An exposed β-strand poses a double chemical problem for a binder: its backbone offers hydrogen bonds that demand precise geometry, while the side chains around it may be oily, polar or charged. The site on this Arm DNA-binding domain-containing protein from Gammaproteobacteria combines strand residues with neighboring loops and a little helix. The binder is a nanobody, numbered sequentially along its chain. All structures here are computed, and the effect of each swap is judged from a model's score for the interface, with nothing measured.

Target sequence: MSLSDNWLRAINGNPYLEKPEFADRDGLSVRITPAGTITWQYRFRIDNPSGCLTFGLYPDLGLADARKLVPV

Starting nanobody: QVQLQESGGGLVQAGGSLRLSCAASGQTSSILASGWFRQAPGKEREFVALIASFGSITYYADSVQGRFTISRDNAETTVYLQMNSLKPEDTAVYYCAAATRLSSDYRKMFAYWGQGTQVTVSS

This is the structural model for those sequences.
């Protein structure tokens, strides 16, 4: 399952009470707060099994640009 | 280019506290995460803590969880490591590092490193 810009635009800045995290591909995901704040995450491992690096905010960093930053 | 400078190291008795600082300069807007690593004599460099540039998400090595706190001054590009309940095993050179790219190999994420600051914990 991958993210869409239409879906992200509909969520951004609006009250949100659903699942807080959605995966795109290649370790990219978003986290969504109850206020509708959307943060880009990249899942990685250091010496811990469950690390995610937050690296930007939608829409300042759009979906296409976020995908370009993620290693293939 | 990013330049990093650590400070705050020193000698402290077991159970004591120290606060390390890492000042970043140059193209600091390119930093995705800041971190602390340490290396004791004869050992490999090991991860201590990191803080993401976006949001307040932090991660800690198991050996320091609950004793060390990484934080950032929002008005400046300075990252701190508050080290409490220090043990002789924490004795090492502590390095500040900055990640400027994403990678599945975390070592490739951290492209910039400071010169290190010595922390010595006496029993």
């Amino acid at each position: 399952m991958s993210l869409s810009d239409n879906w992200l635009r509909a969520i951004n800045g609006n009250p949100y009470l659903e699942k807080p995290e959605f995966a795109d591909r290649d370790g990219l995901s978003v986290r969504i707060t109850p206020a509708g704040t959307i943060t880009w995450q990249y899942r990685f491992r250091i010496d811990n099994p469950s690390g995610c690096l937050t690296f930007g905010l939608y829409p300042d960093l759009g979906l296409a640009d976020a995908r370009k930053l993620v290693p293939v | 280019q990013v330049q990093l400078q650590e400070s705050g190291g020193g000698l402290v008795q077991a159970g004591g506290s120290l606060r390390l600082s890492c000042a970043a300069s140059g193209q600091t807007s390119s930093i995705l995460a800041s971190g602390w690593f340490r290396q004791a004599p004869g050992k490999e460099r090991e991860f201590v803590a990191l803080i993401a540039s976006f949001g307040s998400i932090t991660y800690y090595a198991d050996s320091v969880q609950g004793r060390f706190t990484i934080s950032r001054d929002n008005a400046e590009t300075t990252v701190y490591l508050q080290m409490n309940s220090l043990k002789p095993e924490d004795t090492a050179v502590y390095y500040c590092a900055a990640a400027t790219r994403l990678s599945s190999d975390y070592r490739k994420m951290f492209a910039y490193w400071g010169q290190g600051t010595q922390v010595t914990v006496s029993s």

The starting nanobody is the initial baseline. Its CDR2 lies along the target's G51 to G56, while CDR3 meets target Y42, I46, F55, L69 and V70. Each design modifies the baseline and replaces it only by ranking higher.

The first design makes the CDR3 swaps R101G and S104A, and it ranks about level with the baseline. Position 101 has no steady target contact with either residue. A104 keeps the serine's backbone hydrogen bond to target Y42 and adds one to the backbone of target R45. The hydroxyl seems dispensable, but neither swap is kept.

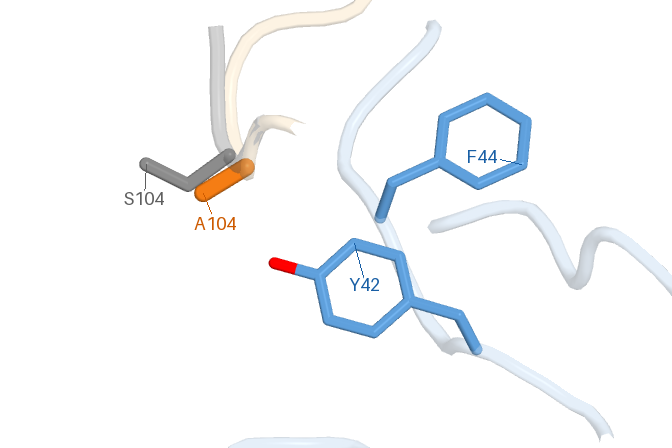
S104A near target Y42 and F44, with the old side chain in gray, the new in orange and target residues in blue. Here and below, any dashes link polar atoms that lie close in one sampled model; the text goes by what most predictions agree on, which may be fewer bonds.

With F54L in CDR2 and L102I and S104R in CDR3, computed binding goes down. In the baseline, binder F54 rests on target T54, F55 and G56, and binder L102 sits among target Y42, F55, L69 and V70. The variant cannot be placed confidently, so its contacts are unknown. Reshaping both hydrophobic contacts while adding a long cation may be too much.

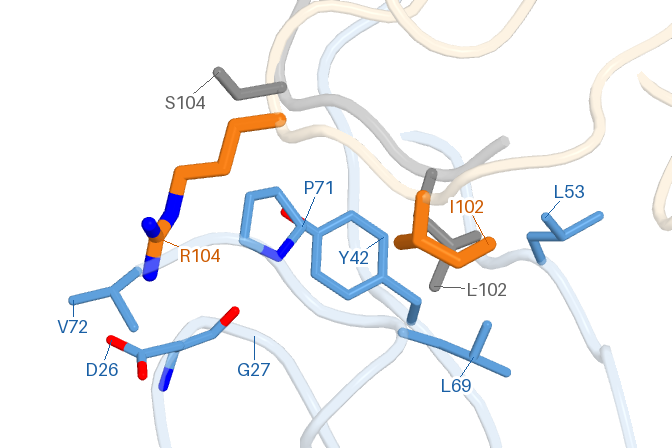
L102I and S104R near target Y42, L53, L69 and P71.

Pairing L102E with Y106Q in CDR3 is predicted to weaken binding. Binder Y106 had leaned on target I46, and no reliable pose emerges without it and the leucine. Both replacements are polar, and a carboxylate would be costly to bury in the leucine's oily surroundings.

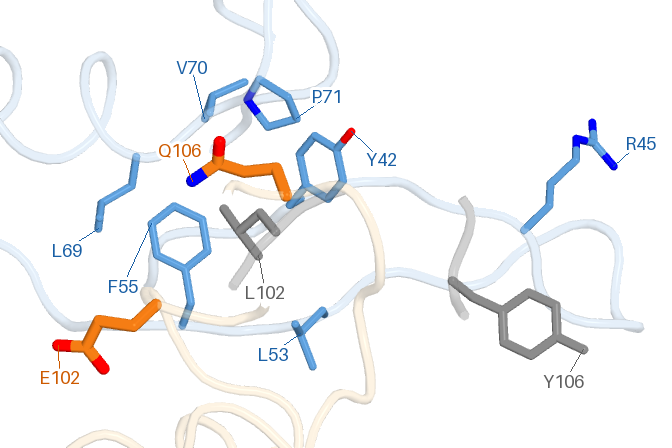
L102E and Y106Q, laid onto the baseline pose, near target Y42, R45, F55 and L69.

L32V in CDR1 and S103L in CDR3 give a design that is inferior by the score. Binder L32 only grazes target L53 and T54, as binder S103 does target Y42, F44 and P71. Such light contacts explain little, and the new pose is uncertain, though leucine may be too bulky at 103.

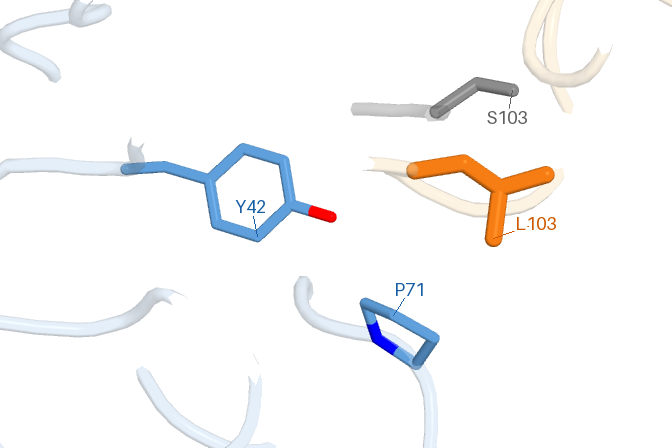
S103L beside target Y42 and P71.

The combination of F54L, L102Y and S103V ranks lower, and the model finds no convincing arrangement for it. The ring against the target's T54 to G56 is gone, a larger ring replaces the leucine near target F55, and a branched residue arrives beside target Y42. Any of these could disturb the fit.

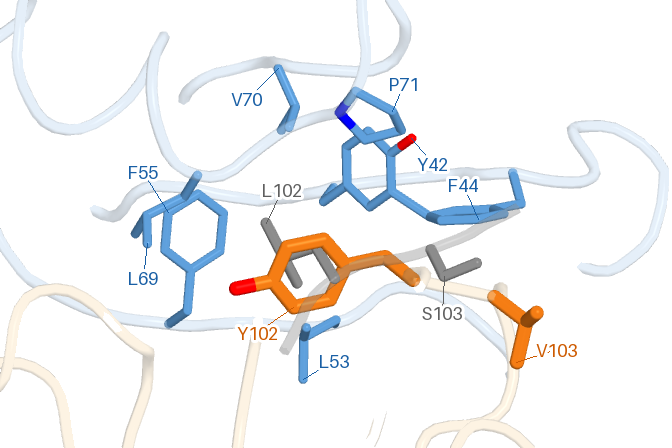
L102Y and S103V among target Y42, F55, L69 and P71.

Computed binding also falls with F54P, L102M and S103G, again leaving the pose unresolved. Binder F54 had a backbone hydrogen bond to target T54, and proline both restricts the backbone and removes its NH. Methionine and glycine may meanwhile loosen CDR3 where it meets target Y42.

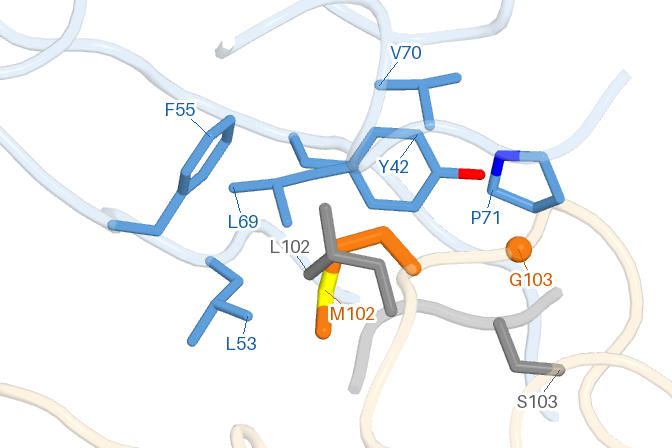
L102M and S103G near target Y42, L53, F55 and P71.

Next come I57D in CDR2 and S103A in CDR3, which together rank higher. Binder I57 had packed against target T54, whereas D57 just brushes target C52 and T54. A103 keeps the serine's light contacts, and binder Y59 gains packing on target F44. These small shifts do not clearly explain the gain or identify its source. Both swaps enter the baseline.

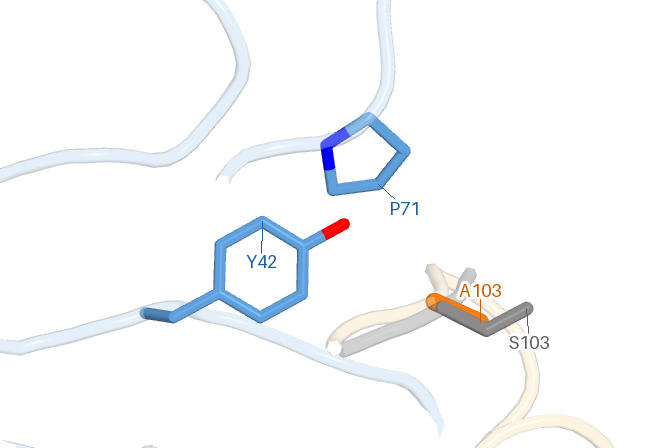
S103A beside target Y42 and P71.

A design carrying L102I, S104D and Y106T is predicted to weaken binding and has no dependable pose. In the current baseline, binder S104 and Y106 both hydrogen-bond to the backbone of target R45, and Y106 packs against target F44, R45 and I46. Threonine offers much less surface than that ring, although the reshaped 102 or the charge at 104 could also be responsible.

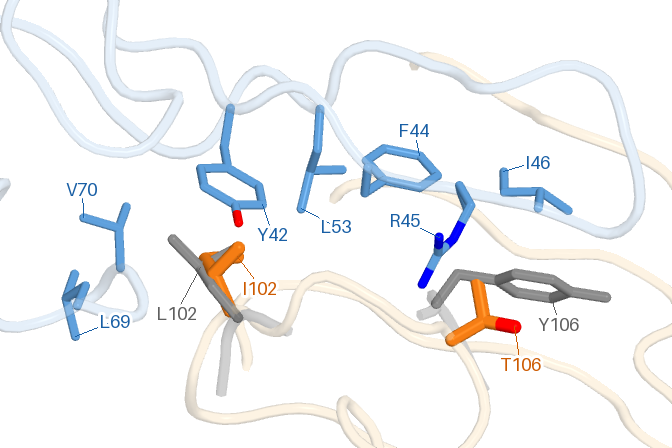
L102I and Y106T near target Y42, F44, R45 and I46.

Putting leucines into CDR2 with A52L and F54L proves inferior by the score. Binder A52 makes only glancing contact with target L53 and T54, while binder F54 covers target T54 to G56. The variant's placement is unreliable, but leucine may be a poor substitute for a flat ring lying over a glycine.

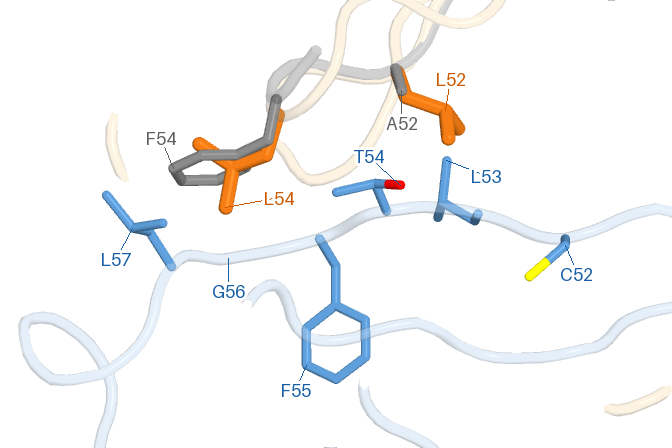
F54L and A52L, overlaid on the baseline pose, along target C52 to L57.

With the CDR2 swaps A52D, F54Y and Y59V, computed binding goes up. Binder D52 now packs on target L53 and T54 and hydrogen-bonds to the latter's backbone, which alanine's methyl could not do. Y54 preserves the aromatic packing. V59 still touches target I46 and G51 but gives up the tyrosine's contact with target F44 and its bond to the backbone of target C52.

The inherited binder D57 also settles against target C52 and L53 and forms a salt bridge with target R31. The aspartates plausibly suit this strand by pairing with its backbone and a nearby cation, though no single swap can take the credit. All three are carried forward.

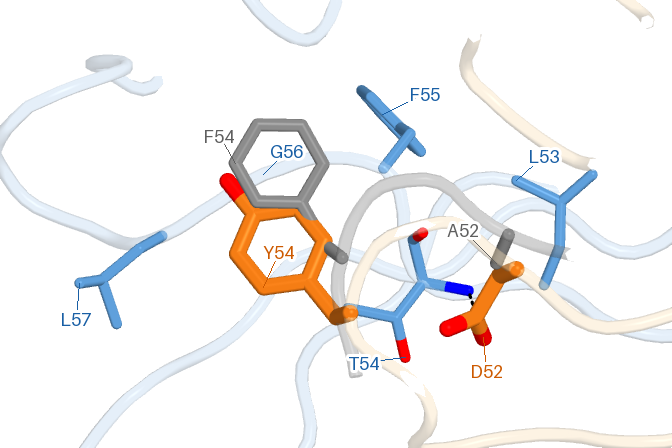
F54Y and A52D along target L53, T54, F55, G56 and L57.

L102V with S104M ranks far lower and yields no trustworthy pose. Binder L102 now contacts target L53 as well as Y42, F55, L69 and V70, and the shorter valine may not reach into this cluster. Methionine adds bulk where binder S104 made a backbone bond to target Y42.

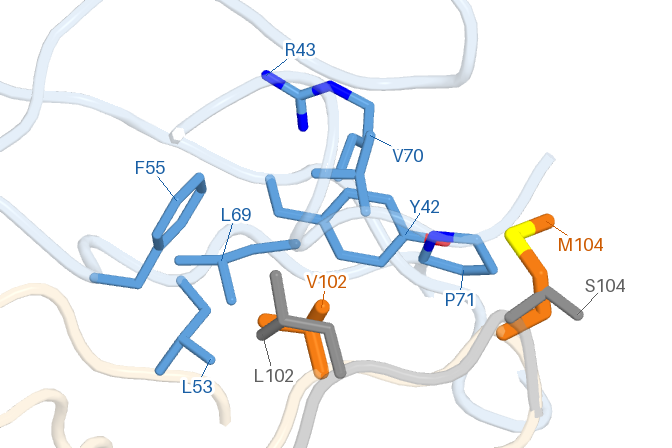
L102V and S104M near target Y42, L53, F55 and P71.

S104A and Y106F, each removing a hydroxyl from CDR3, are predicted to strengthen binding greatly. A104 trades the backbone bond to target Y42 for one to target N48 and packs on target P71. F106 keeps target F44, exchanges target I46 for N48 and P49, and also bonds to N48 through its backbone. Binder F47, in the framework, likewise moves from target I46 to P49, while binder V59 loses target I46 and binder M109 loses target L53.

The less polar pair seems to favor a different fit with the target's loop. S104A brought no gain alongside R101G, so Y106F or the combination may be what matters. Both swaps join the baseline.

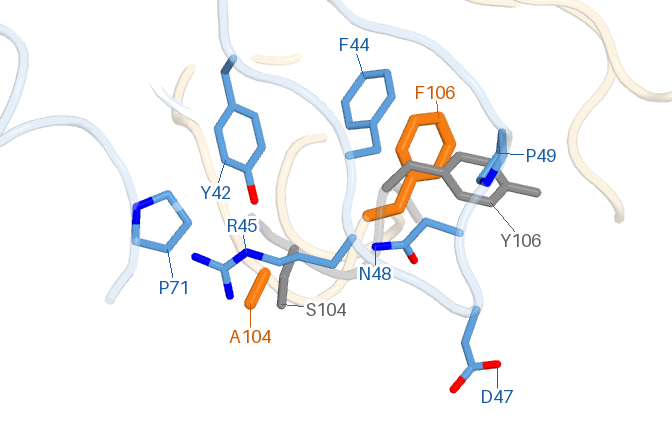
Y106F and S104A near target F44, N48, P49 and P71.

The design with L50S and D52L in CDR2 and A104I in CDR3 is far inferior by the score. Binder S50 loses the leucine's packing on target L53, and binder L52 keeps its packing but lacks the bond to the backbone of target T54. I104 engages target R45 and I46 in place of N48, and binder R107 gains a salt bridge with target D47. However, binder D57 loses its bridge to target R31 and binder F47 leaves target P49. The new contacts apparently cannot repay these losses.

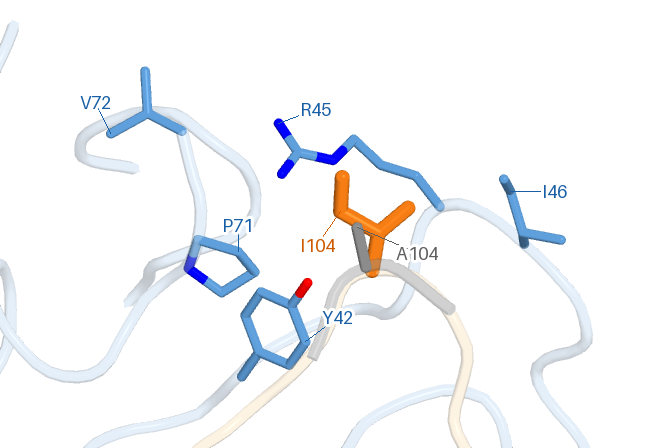
A104I near target Y42, R45, I46 and P71.

R101G and A103N leave computed binding essentially unchanged. Position 101 still makes no steady contact, and N103 retains the backbone bond that binder A103 now makes to target Y42. Binder D57 loses its bond to the backbone of target T54, and binder L102 loses target L69, without evident cost. The baseline stands.

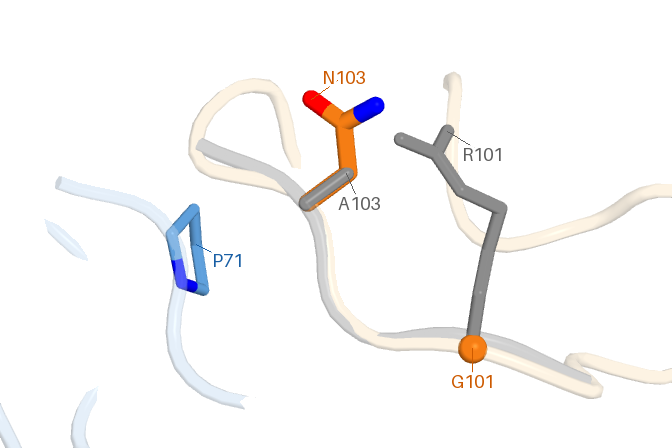
A103N and R101G, with target P71.

Applying D52W and D57S sends computed binding sharply down, with no credible pose. Both aspartates had hydrogen-bonded to target T54, and binder D57 also paired with target R31. Serine cannot form that salt bridge, and tryptophan probably crowds the strand.

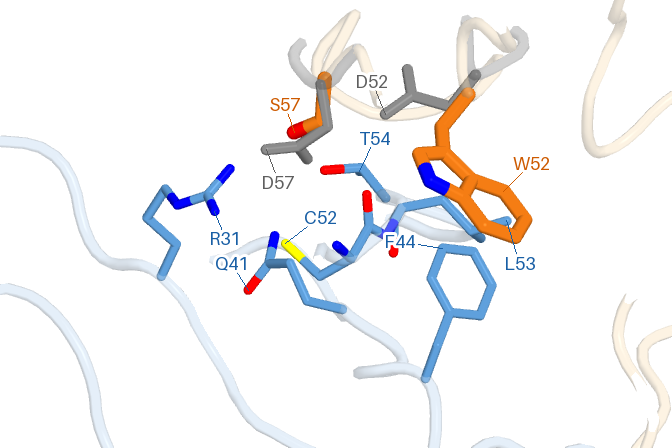
D57S and D52W, superimposed on the baseline pose, near target R31, C52, L53 and T54.

S34T in CDR1, together with A103N, ranks much lower. Neither residue at 34 steadily touches the target, and N103 keeps its backbone bond to target Y42. Yet binder F47 slips from target P49 back to I46, binder A104 leaves target P71, and binder D57 loses its bond to the backbone of target T54. Since A103N was tolerated with R101G, suspicion falls on S34T or the pairing, perhaps acting through the nanobody's own packing.

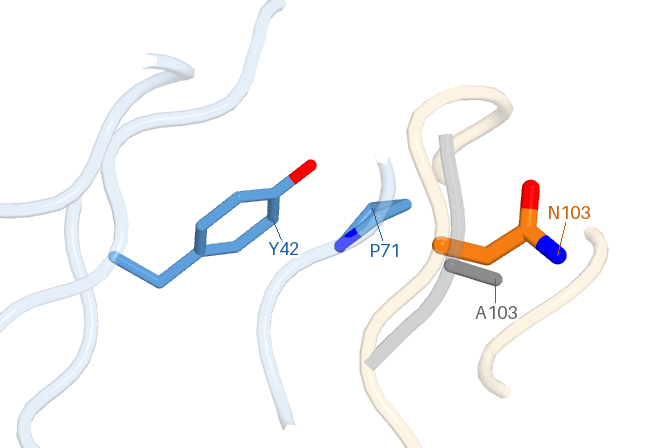
A103N beside target Y42 and P71.

D52T and V59E in CDR2 are predicted to weaken binding severely, and the pose becomes uncertain. Threonine may not reproduce the bond from binder D52 to the backbone of target T54. Glutamate brings another negative charge into this loop, where binder V59 simply rested on target G51.

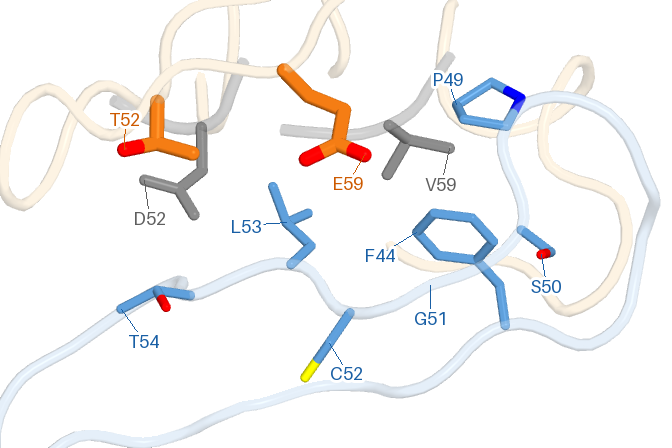
D52T and V59E along target P49 to T54.

L102W with F106Q is far inferior by the score, and this variant also lacks a convincing placement. Tryptophan may overfill the leucine's space near target Y42 and F55, while glutamine removes the ring that binder F106 lays against target F44, N48 and P49.

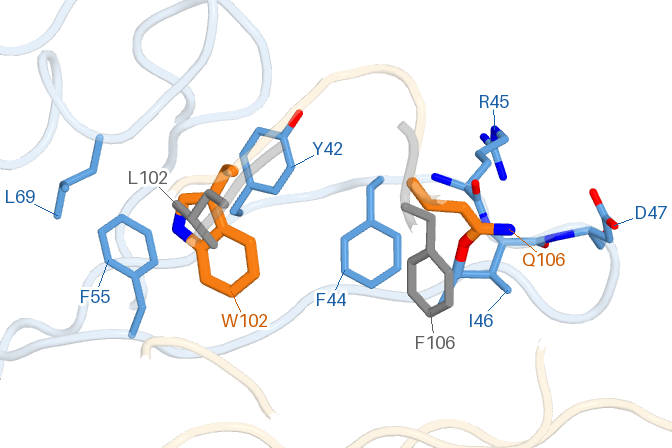
L102W and F106Q near target Y42, F44, F55 and L69.

The best design overall is the baseline established by S104A and Y106F, which also carries A52D, F54Y, I57D, Y59V and S103A. It ranks far higher than the starting nanobody, and its predicted interface is moderately confident.

Final nanobody: QVQLQESGGGLVQAGGSLRLSCAASGQTSSILASGWFRQAPGKEREFVALIDSYGSDTVYADSVQGRFTISRDNAETTVYLQMNSLKPEDTAVYYCAAATRLAADFRKMFAYWGQGTQVTVSS

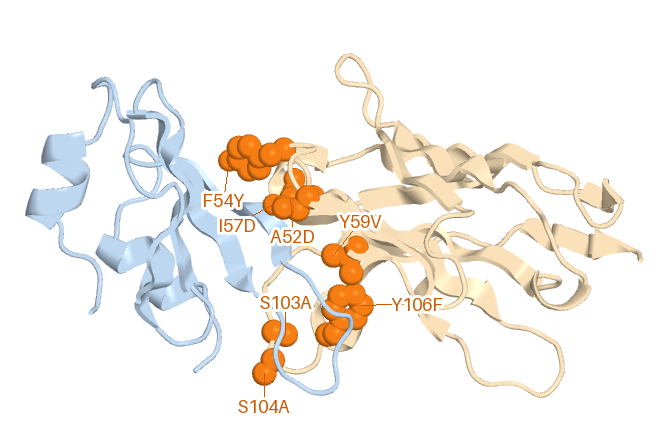
The final complex, with the target in pale blue, the binder in pale orange and side chains that differ from the start as orange spheres.

Along the target's C52 to G56 strand, the predictions favor aspartates at binder positions 52 and 57, which bond to target T54, with 57 also pairing with target R31. They favor an aromatic ring at binder 54, and the best design supports this region with leucine at binder 50 and valine at 59. For the cluster of target Y42, L53, F55, L69 and V70, they favor leucine at binder 102: every design replacing it ranks lower, although each includes other swaps.

Toward target Y42, P71 and the F44 to P49 loop, the predictions favor alanines at binder 103 and 104, which hydrogen-bond through their backbones, and phenylalanine at 106, backed by binder F47 and M109. They argue against large side chains at 104, bulky hydrophobes at 52 or 103, losing the rings at 54 and 106, and stripping out the CDR2 aspartates. Because the swaps come in groups, these preferences are best supported as a combination.